Side-chain replacements in a nanobody against a Streptomyces hydrolase

Our target is an alpha/beta hydrolase from an unclassified Streptomyces, possibly just one domain of it.

Here is the target sequence: MTGLHVAEAGASGPLLLCLHGIGSSSAAFAPQLEGLAAHARVLAWDAPGYGRSPDPEAPLDLDGFADAAAGVIRARGSSAHVLGVSWGGVIALRLATRHPDLVDSVIVADSSAGSGT

And here is the starting nanobody, numbered sequentially along the chain: QVQLVESGGGLVQAGGSLRLSCAASGFTIIGTLNAWYRQAPGKEREWVAAIYPSGGTTKYADSVKGRFTISRDNAKNTVYLQMNSLKPEDTAVYYCYVGGLFDYWGQGTQVTVSA

Modelled complex:
């Protein structure tokens, strides 16, 4: 998937890739983009089909999202720390499983248990 | 318990219409990607239609454009596929798909279109 929207901040240091939850976007990571830029290159994606990113013609599965995230990392460096919120945490873990060489660490923030019920 | 249950399949003559429903329980479809796939005997499963979370943008396989409409009702936690101008080549098992925290699939509903 090409042409993904990625909000970026910071000029040097390790990559931090931020993956948003269901119904969200890169805007959820404004605190990280503002607060961590002095220490890291912060990348906050809009996942395929979300926010400003293109809608895929056919739906992606979890592997497809993981592979798209891998593409974001490869375009900017050799590996990244990955922060995933809710659904983004599921993608982060799949990314680490499918592309272990690209993932320096995974931080998973809690998903809302009541969001679907 | 997470569940997707399709209904509304059946036998219909060519040119007819069916409306498939996919009721979700155990999670909300709000903010999820919703799609329909189908599988004819001896063929690989193919994507048919999708509705995306932001803005409700819909996408269709070329073979169904203009004939099928995907929609959802968030209050009923249900995804729909309106199938019009049905053709024998639309005969297949139709599967509901919801992409969210996990990939969820229904058990499928048979649609048979007779000439």

The structures are all models, so take every effect on binding as a prediction rather than a measurement.

We begin with two replacements in the binder, Y to F at position 52 and G to L at position 100. Y52, in CDR2, rests against the target's G49, D55 and P56 and hydrogen-bonds to the P56 backbone. G100, in CDR3, only grazes the target's I22 and W87. The pair may make the binder less potent than its parent, the best design so far. The model cannot place this mutant reliably. Losing the tyrosine hydroxyl could cost a hydrogen bond, but the leucine could also be responsible.

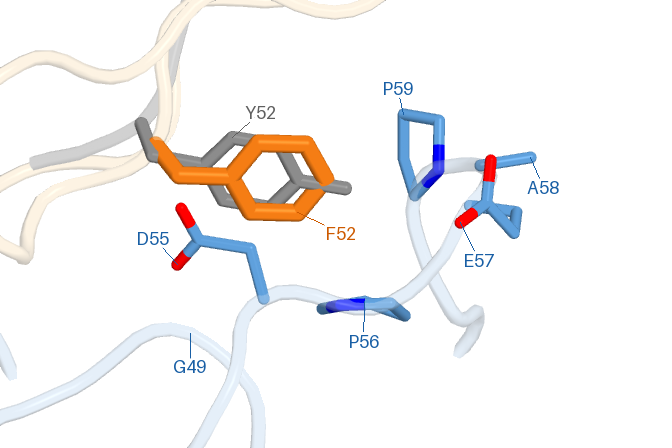
Y to F at position 52 beside target G49, D55 and P56, with the old side chain gray, the new one orange and the target blue. Dashes in these pictures mark polar contacts in a single prediction; the text follows the consensus of the predictions, so the two can differ.

Next come L to D at position 33 and L to E at position 101. L33, in CDR1, lies against the target's P59, while L101, in CDR3, brushes its S86, W87 and V90. With these replacements, the binder is predicted to hold the target less firmly. No trustworthy complex emerges. Both put a charge beside largely nonpolar surface, which probably repays little of the cost of shedding water.

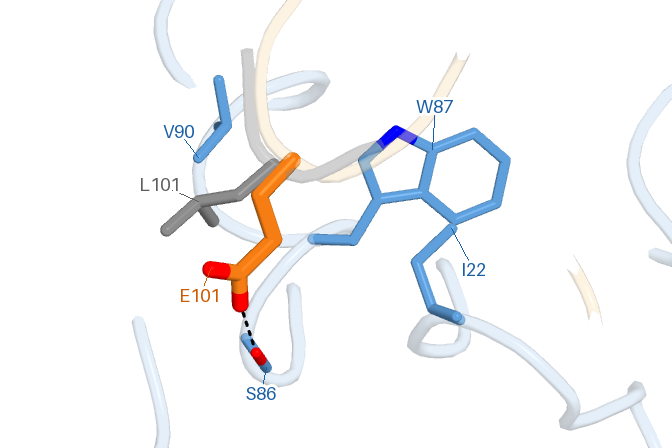
L to E at position 101, with target I22, S86, W87 and V90.

Now take K to N at position 59, alone. The binder's K59, in CDR2, forms a salt bridge with E57 in a target loop. Predicted affinity goes down. The binding geometry becomes uncertain, but a short, neutral asparagine cannot make that salt bridge, so the lysine's charge and reach probably matter.

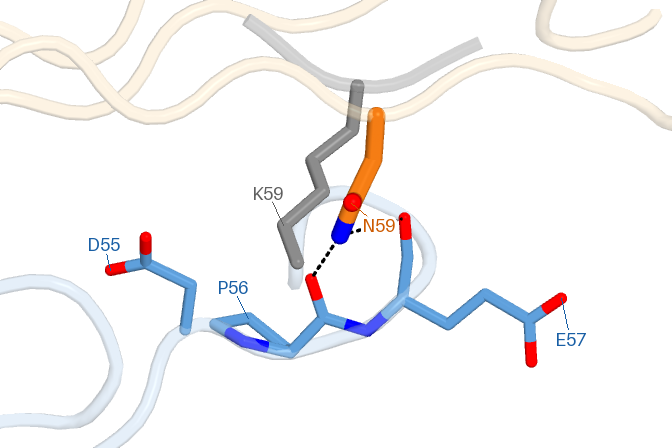
K to N at position 59, near target D55, P56 and E57.

Consider G to V at position 99, in CDR3, where the glycine makes only glancing contact with the target's I22. For this mutant, we'd expect binding to be much stronger than the parent's. V99 settles against L62 and F65, both helical residues of the target. CDR1 gains as well: the G31 backbone hydrogen-bonds to target Y50, T32 meets target I22, and L33 reaches target F65. A compact hydrophobic side chain seems to fill space that glycine leaves empty and to help seat the neighboring loop. This mutant becomes the parent.

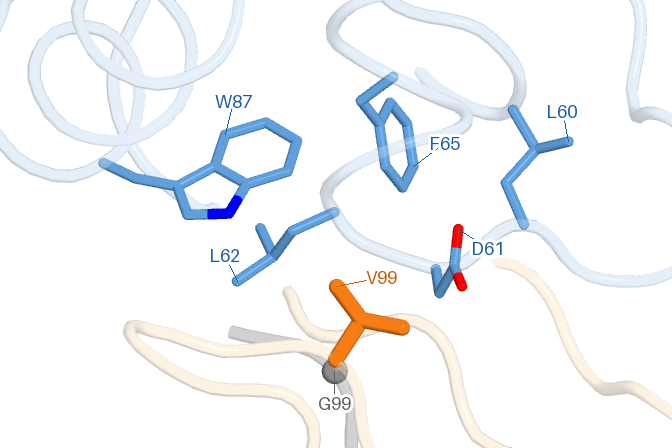
G to V at position 99, with target D61, L62, F65 and W87.

On that parent we try T to I at position 57 and G to A at position 100. T57, in CDR2, touches and hydrogen-bonds to the target's D55, and the G100 backbone now hydrogen-bonds to the target's W87. The computed comparison comes out negative for binding. I57 hardly reaches D55, A100 just skims I22 and W87, and neither keeps its hydrogen bond. Isoleucine has no hydroxyl to offer an aspartate, though either loss could explain the result.

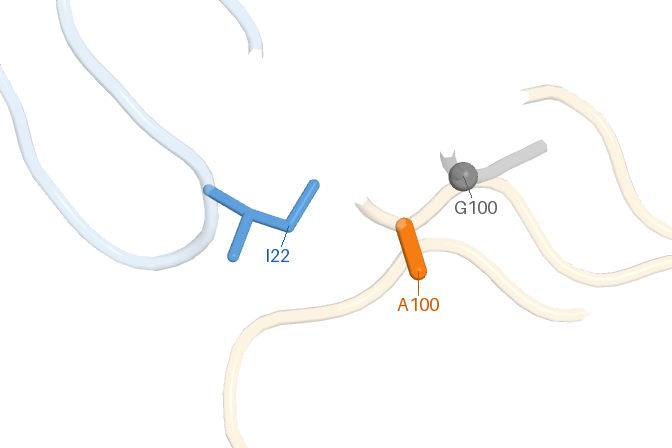
G to A at position 100, next to target I22.

What about L to V at position 101? The leucine lightly touches the target's L62, W87 and V90. Assuming the binder acquires this replacement, the modeled complex is far less stable. V101 makes no lasting contact, and the binder's S54, T57 and V99 lose their packing against target Y50, D55 and L62, respectively. Valine is probably too short to reach this hydrophobic patch, so even a light contact may matter.

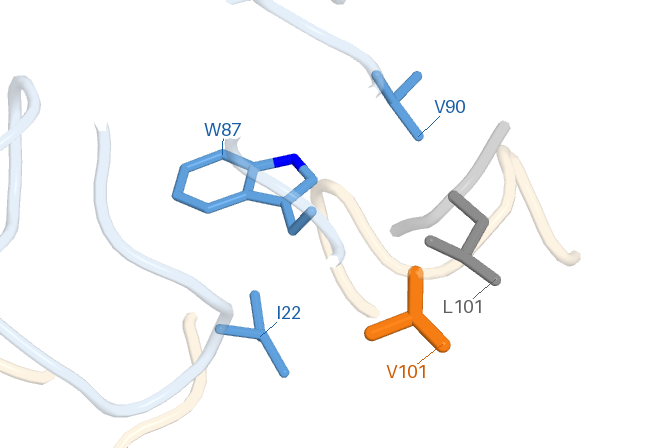
L to V at position 101, with target I22, W87 and V90.

We move to CDR1, with T to V at position 32 and A to M at position 35. T32 sits against the target's I22, and A35 against its P59. Together these may leave the binder far less potent. The model finds no dependable arrangement for the complex. Methionine could crowd P59, or the threonine hydroxyl could be missed, but we have no contacts to decide by.

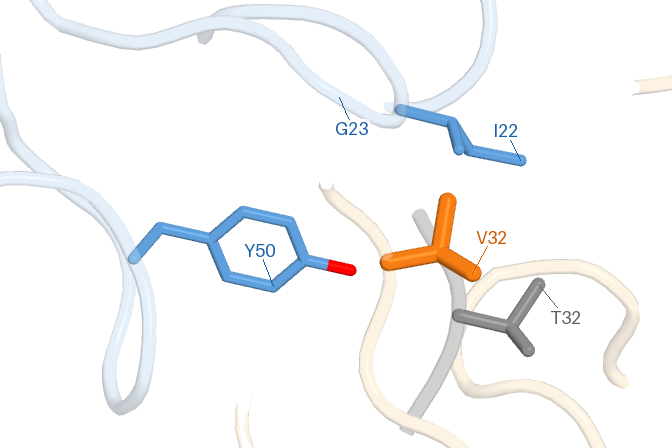
T to V at position 32, near target I22, G23 and Y50.

In CDR3, we make G to Y at position 100 and F to Y at position 102. G100 offers its backbone hydrogen bond to target W87, and F102 grazes target L62. With both tyrosines, the binder is expected to grip the target more firmly. Y100 keeps the hydrogen bond and lays its side chain against target I22. Y102 still only grazes L62, and the binder's S54 slips off target Y50. The added surface against I22 is a plausible reason, though neither replacement is tested alone. We carry both forward in the new parent.

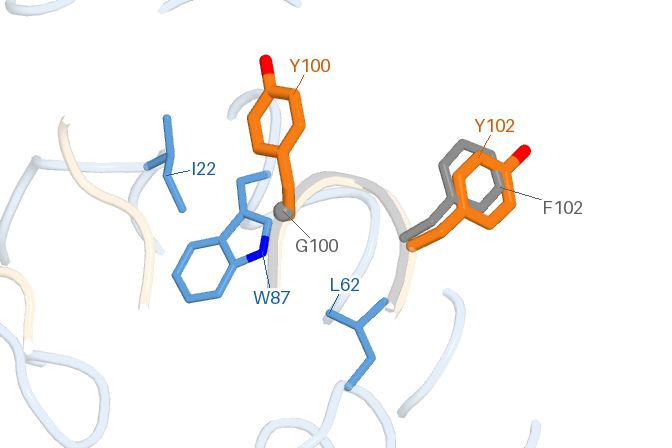
G to Y at position 100 and F to Y at position 102, with target I22, L62 and W87.

Now we reverse a charge, with D to K at position 103. This CDR3 aspartate touches the target's D61 and L62 and hydrogen-bonds to the L62 backbone, while sitting close to the like charge of D61. Predicted affinity drops sharply. K103 scarcely touches D61, and the hydrogen bond is gone. The binder's V99 picks up target W87, but G31, T32 and L33 lose their links to target Y50, I22 and F65. Aspartate's fit against the backbone apparently outweighs any repulsion.

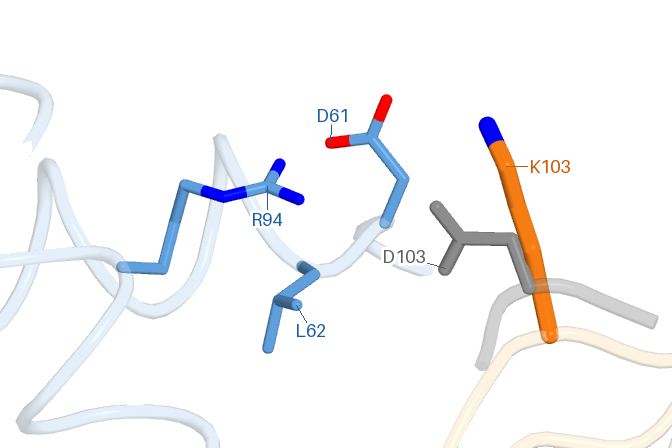
D to K at position 103, with target D61, L62 and R94.

Back in CDR1, we pair T to V at position 32 with L to F at position 33. T32 contacts target I22, and L33 contacts target P59 and F65. Here we'd expect binding to be much weaker than the parent's. Yet V32 keeps I22, F33 keeps both partners and adds target L60, and V99 gains target D61. The binder's S54 does lose a hydrogen bond to the target's G51 backbone, but the contacts don't explain so large a drop. Both mutants carrying V32 fare badly, which makes it a suspect without isolating it.

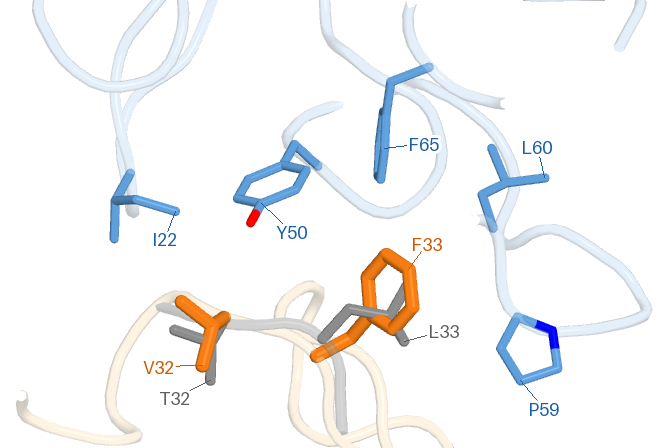
T to V at position 32 and L to F at position 33, with target I22, P59, L60 and F65.

Next we combine L to Y at position 101 with D to E at position 103. L101 brushes target L62, W87 and V90, while D103 lies against target D61 and L62 and bonds to the L62 backbone. Computed against the parent, the outcome is strongly negative for binding. Y101 presses against target S86 and W87, and E103 preserves the aspartate's contacts. Other binder contacts form, including Y102 with target V90, but T32, L33 and Y97 come away from target I22, F65 and D61. The larger side chains may fit locally by shifting the rest of the binder.

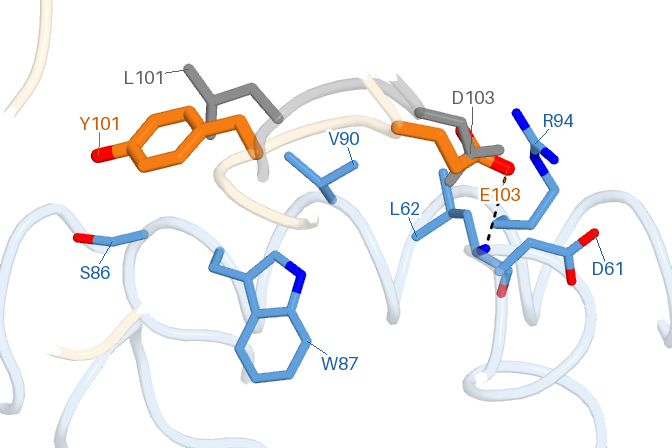
L to Y at position 101 and D to E at position 103, with target D61, L62, S86 and W87.

Then we have V to I at position 99 and Y to G at position 100. V99 rests on target L62 and F65, and Y100 covers target I22 while its backbone bonds to target W87. If the binder takes on both, the complex should be far less stable in the model. I99 retains only F65, and G100 only the hydrogen bond. Y102 gains target V90, but L33, T57 and Y97 lose target F65, D55 and D61. Reduced hydrophobic coverage at both positions is a likely cause.

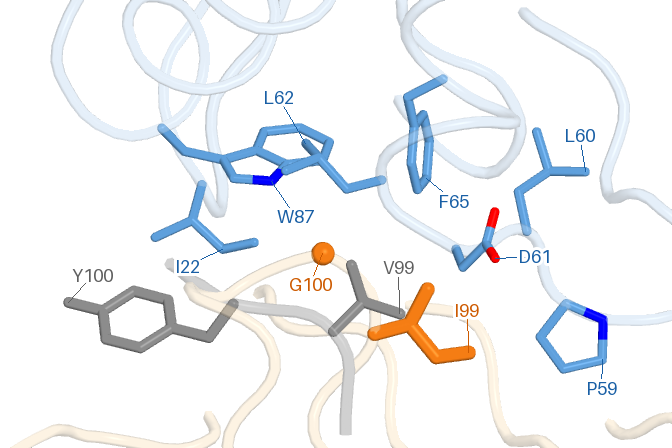
V to I at position 99 and Y to G at position 100, with target I22, L62, F65 and W87.

Take P to H at position 53 together with D to Y at position 103. P53, in CDR2, leans on target Y50, and D103 has its contacts with target D61 and L62, including the backbone hydrogen bond. These may render the binder much less potent. H53 still meets Y50, but Y103 finds no consistent partner. Despite some new contacts elsewhere, the binder's T32 leaves target I22, and its L33 and Y37 leave target P59. This fits the idea that D103 is an anchor, although the histidine may contribute.

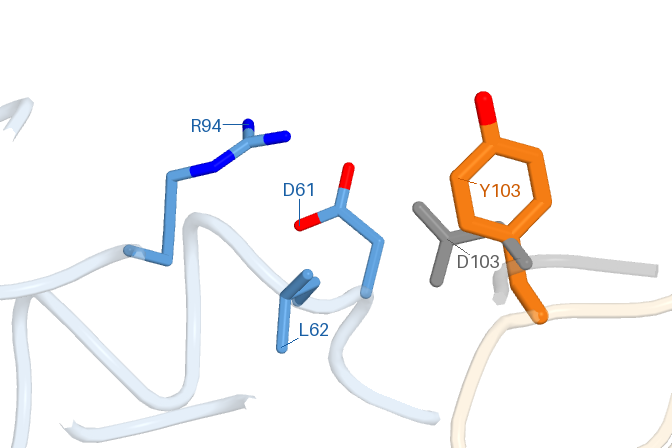
D to Y at position 103, near target D61, L62 and R94.

We turn to S to L at position 54 and L to W at position 101. S54, in CDR2, hydrogen-bonds to the target's G51 backbone, and L101 skims target L62, W87 and V90. With this pair, the binder is predicted to hold on about as firmly as before. L54 gives up the bond and only brushes target G49 and G51. W101 spreads across target S86, W87 and V90, and Y100 gains packing against W87. A gain and a loss may be cancelling, and we keep the parent.

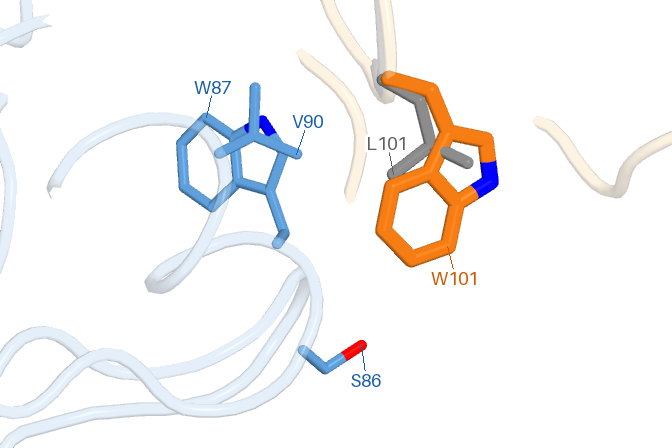
L to W at position 101, with target S86, W87 and V90.

Now consider V to P at position 99 and Y to F at position 102. V99 contacts target L62 and F65, while Y102 just reaches L62. The affinity prediction moves down. Both new residues keep those contacts, and the binder even adds a backbone hydrogen bond from G31 to target G23, plus Y52 packing with target G49. The contacts don't account for the decline. Proline may constrain CDR3 awkwardly, or the tyrosine hydroxyl may matter.

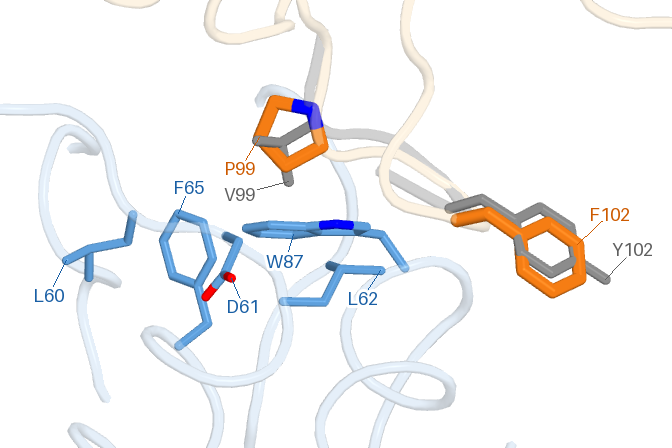
V to P at position 99 and Y to F at position 102, with target D61, L62, F65 and W87.

Next are L to I at position 33 and L to F at position 101. L33 touches target P59 and F65, and L101 sits loosely by target L62, W87 and V90. For this mutant, we'd expect stronger binding than the parent's. I33 switches to target Y50, and F101 sits snugly against W87 and V90. The binder's G31 forms a backbone-to-backbone hydrogen bond with target G23, and Y52 and K59 gain target G49 and D55, while Y97 loses a bond to the target's L60 backbone. A nonpolar ring plausibly supplies the reach that valine lacks, but we can't divide the credit between the replacements. Both are kept.

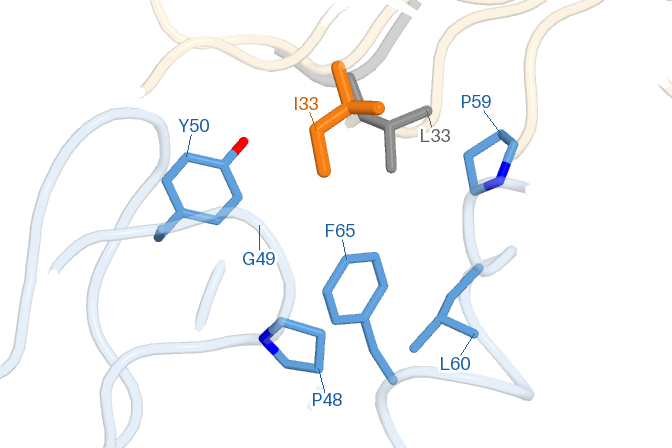
L to I at position 33, with target Y50, P59 and F65.

That mutant is our best design overall, predicted to bind far better than the starting nanobody, with a confidently modeled interface. It carries I33, V99, Y100, F101 and Y102.

Here is its sequence: QVQLVESGGGLVQAGGSLRLSCAASGFTIIGTINAWYRQAPGKEREWVAAIYPSGGTTKYADSVKGRFTISRDNAKNTVYLQMNSLKPEDTAVYYCYVVYFYDYWGQGTQVTVSA

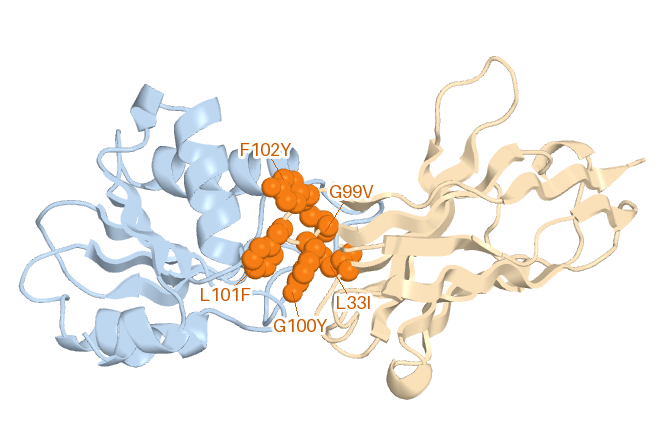
The whole final complex, with the target pale blue, the binder pale orange and the side chains that differ from the start as orange spheres.

So what does this target want? The predictions favor hydrophobic coverage from CDR3: a compact valine at 99 against target L62 and F65, a tyrosine at 100 against I22 with its backbone bonded to W87, and a large nonpolar side chain at 101 against W87 and V90. Valine at 99 has the clearest support, since it is tested alone, while Y102's role remains unclear.

Along the target's loops, they favor keeping the binder's T32 by I22, I33 and P53 by Y50, and A35, Y37, W47 and A50 around P59. The polar anchors to preserve are the binder's Y52 bonded to the P56 backbone, K59 paired with E57, and D103 bonded to the L62 backbone, despite the acidic D61 nearby.

They argue against shortening 101, removing the charge at 59 or reversing it at 103. Less certainly, because these come in pairs, they discourage acids at 33 and 101, valine at 32, and isoleucine or proline at 99.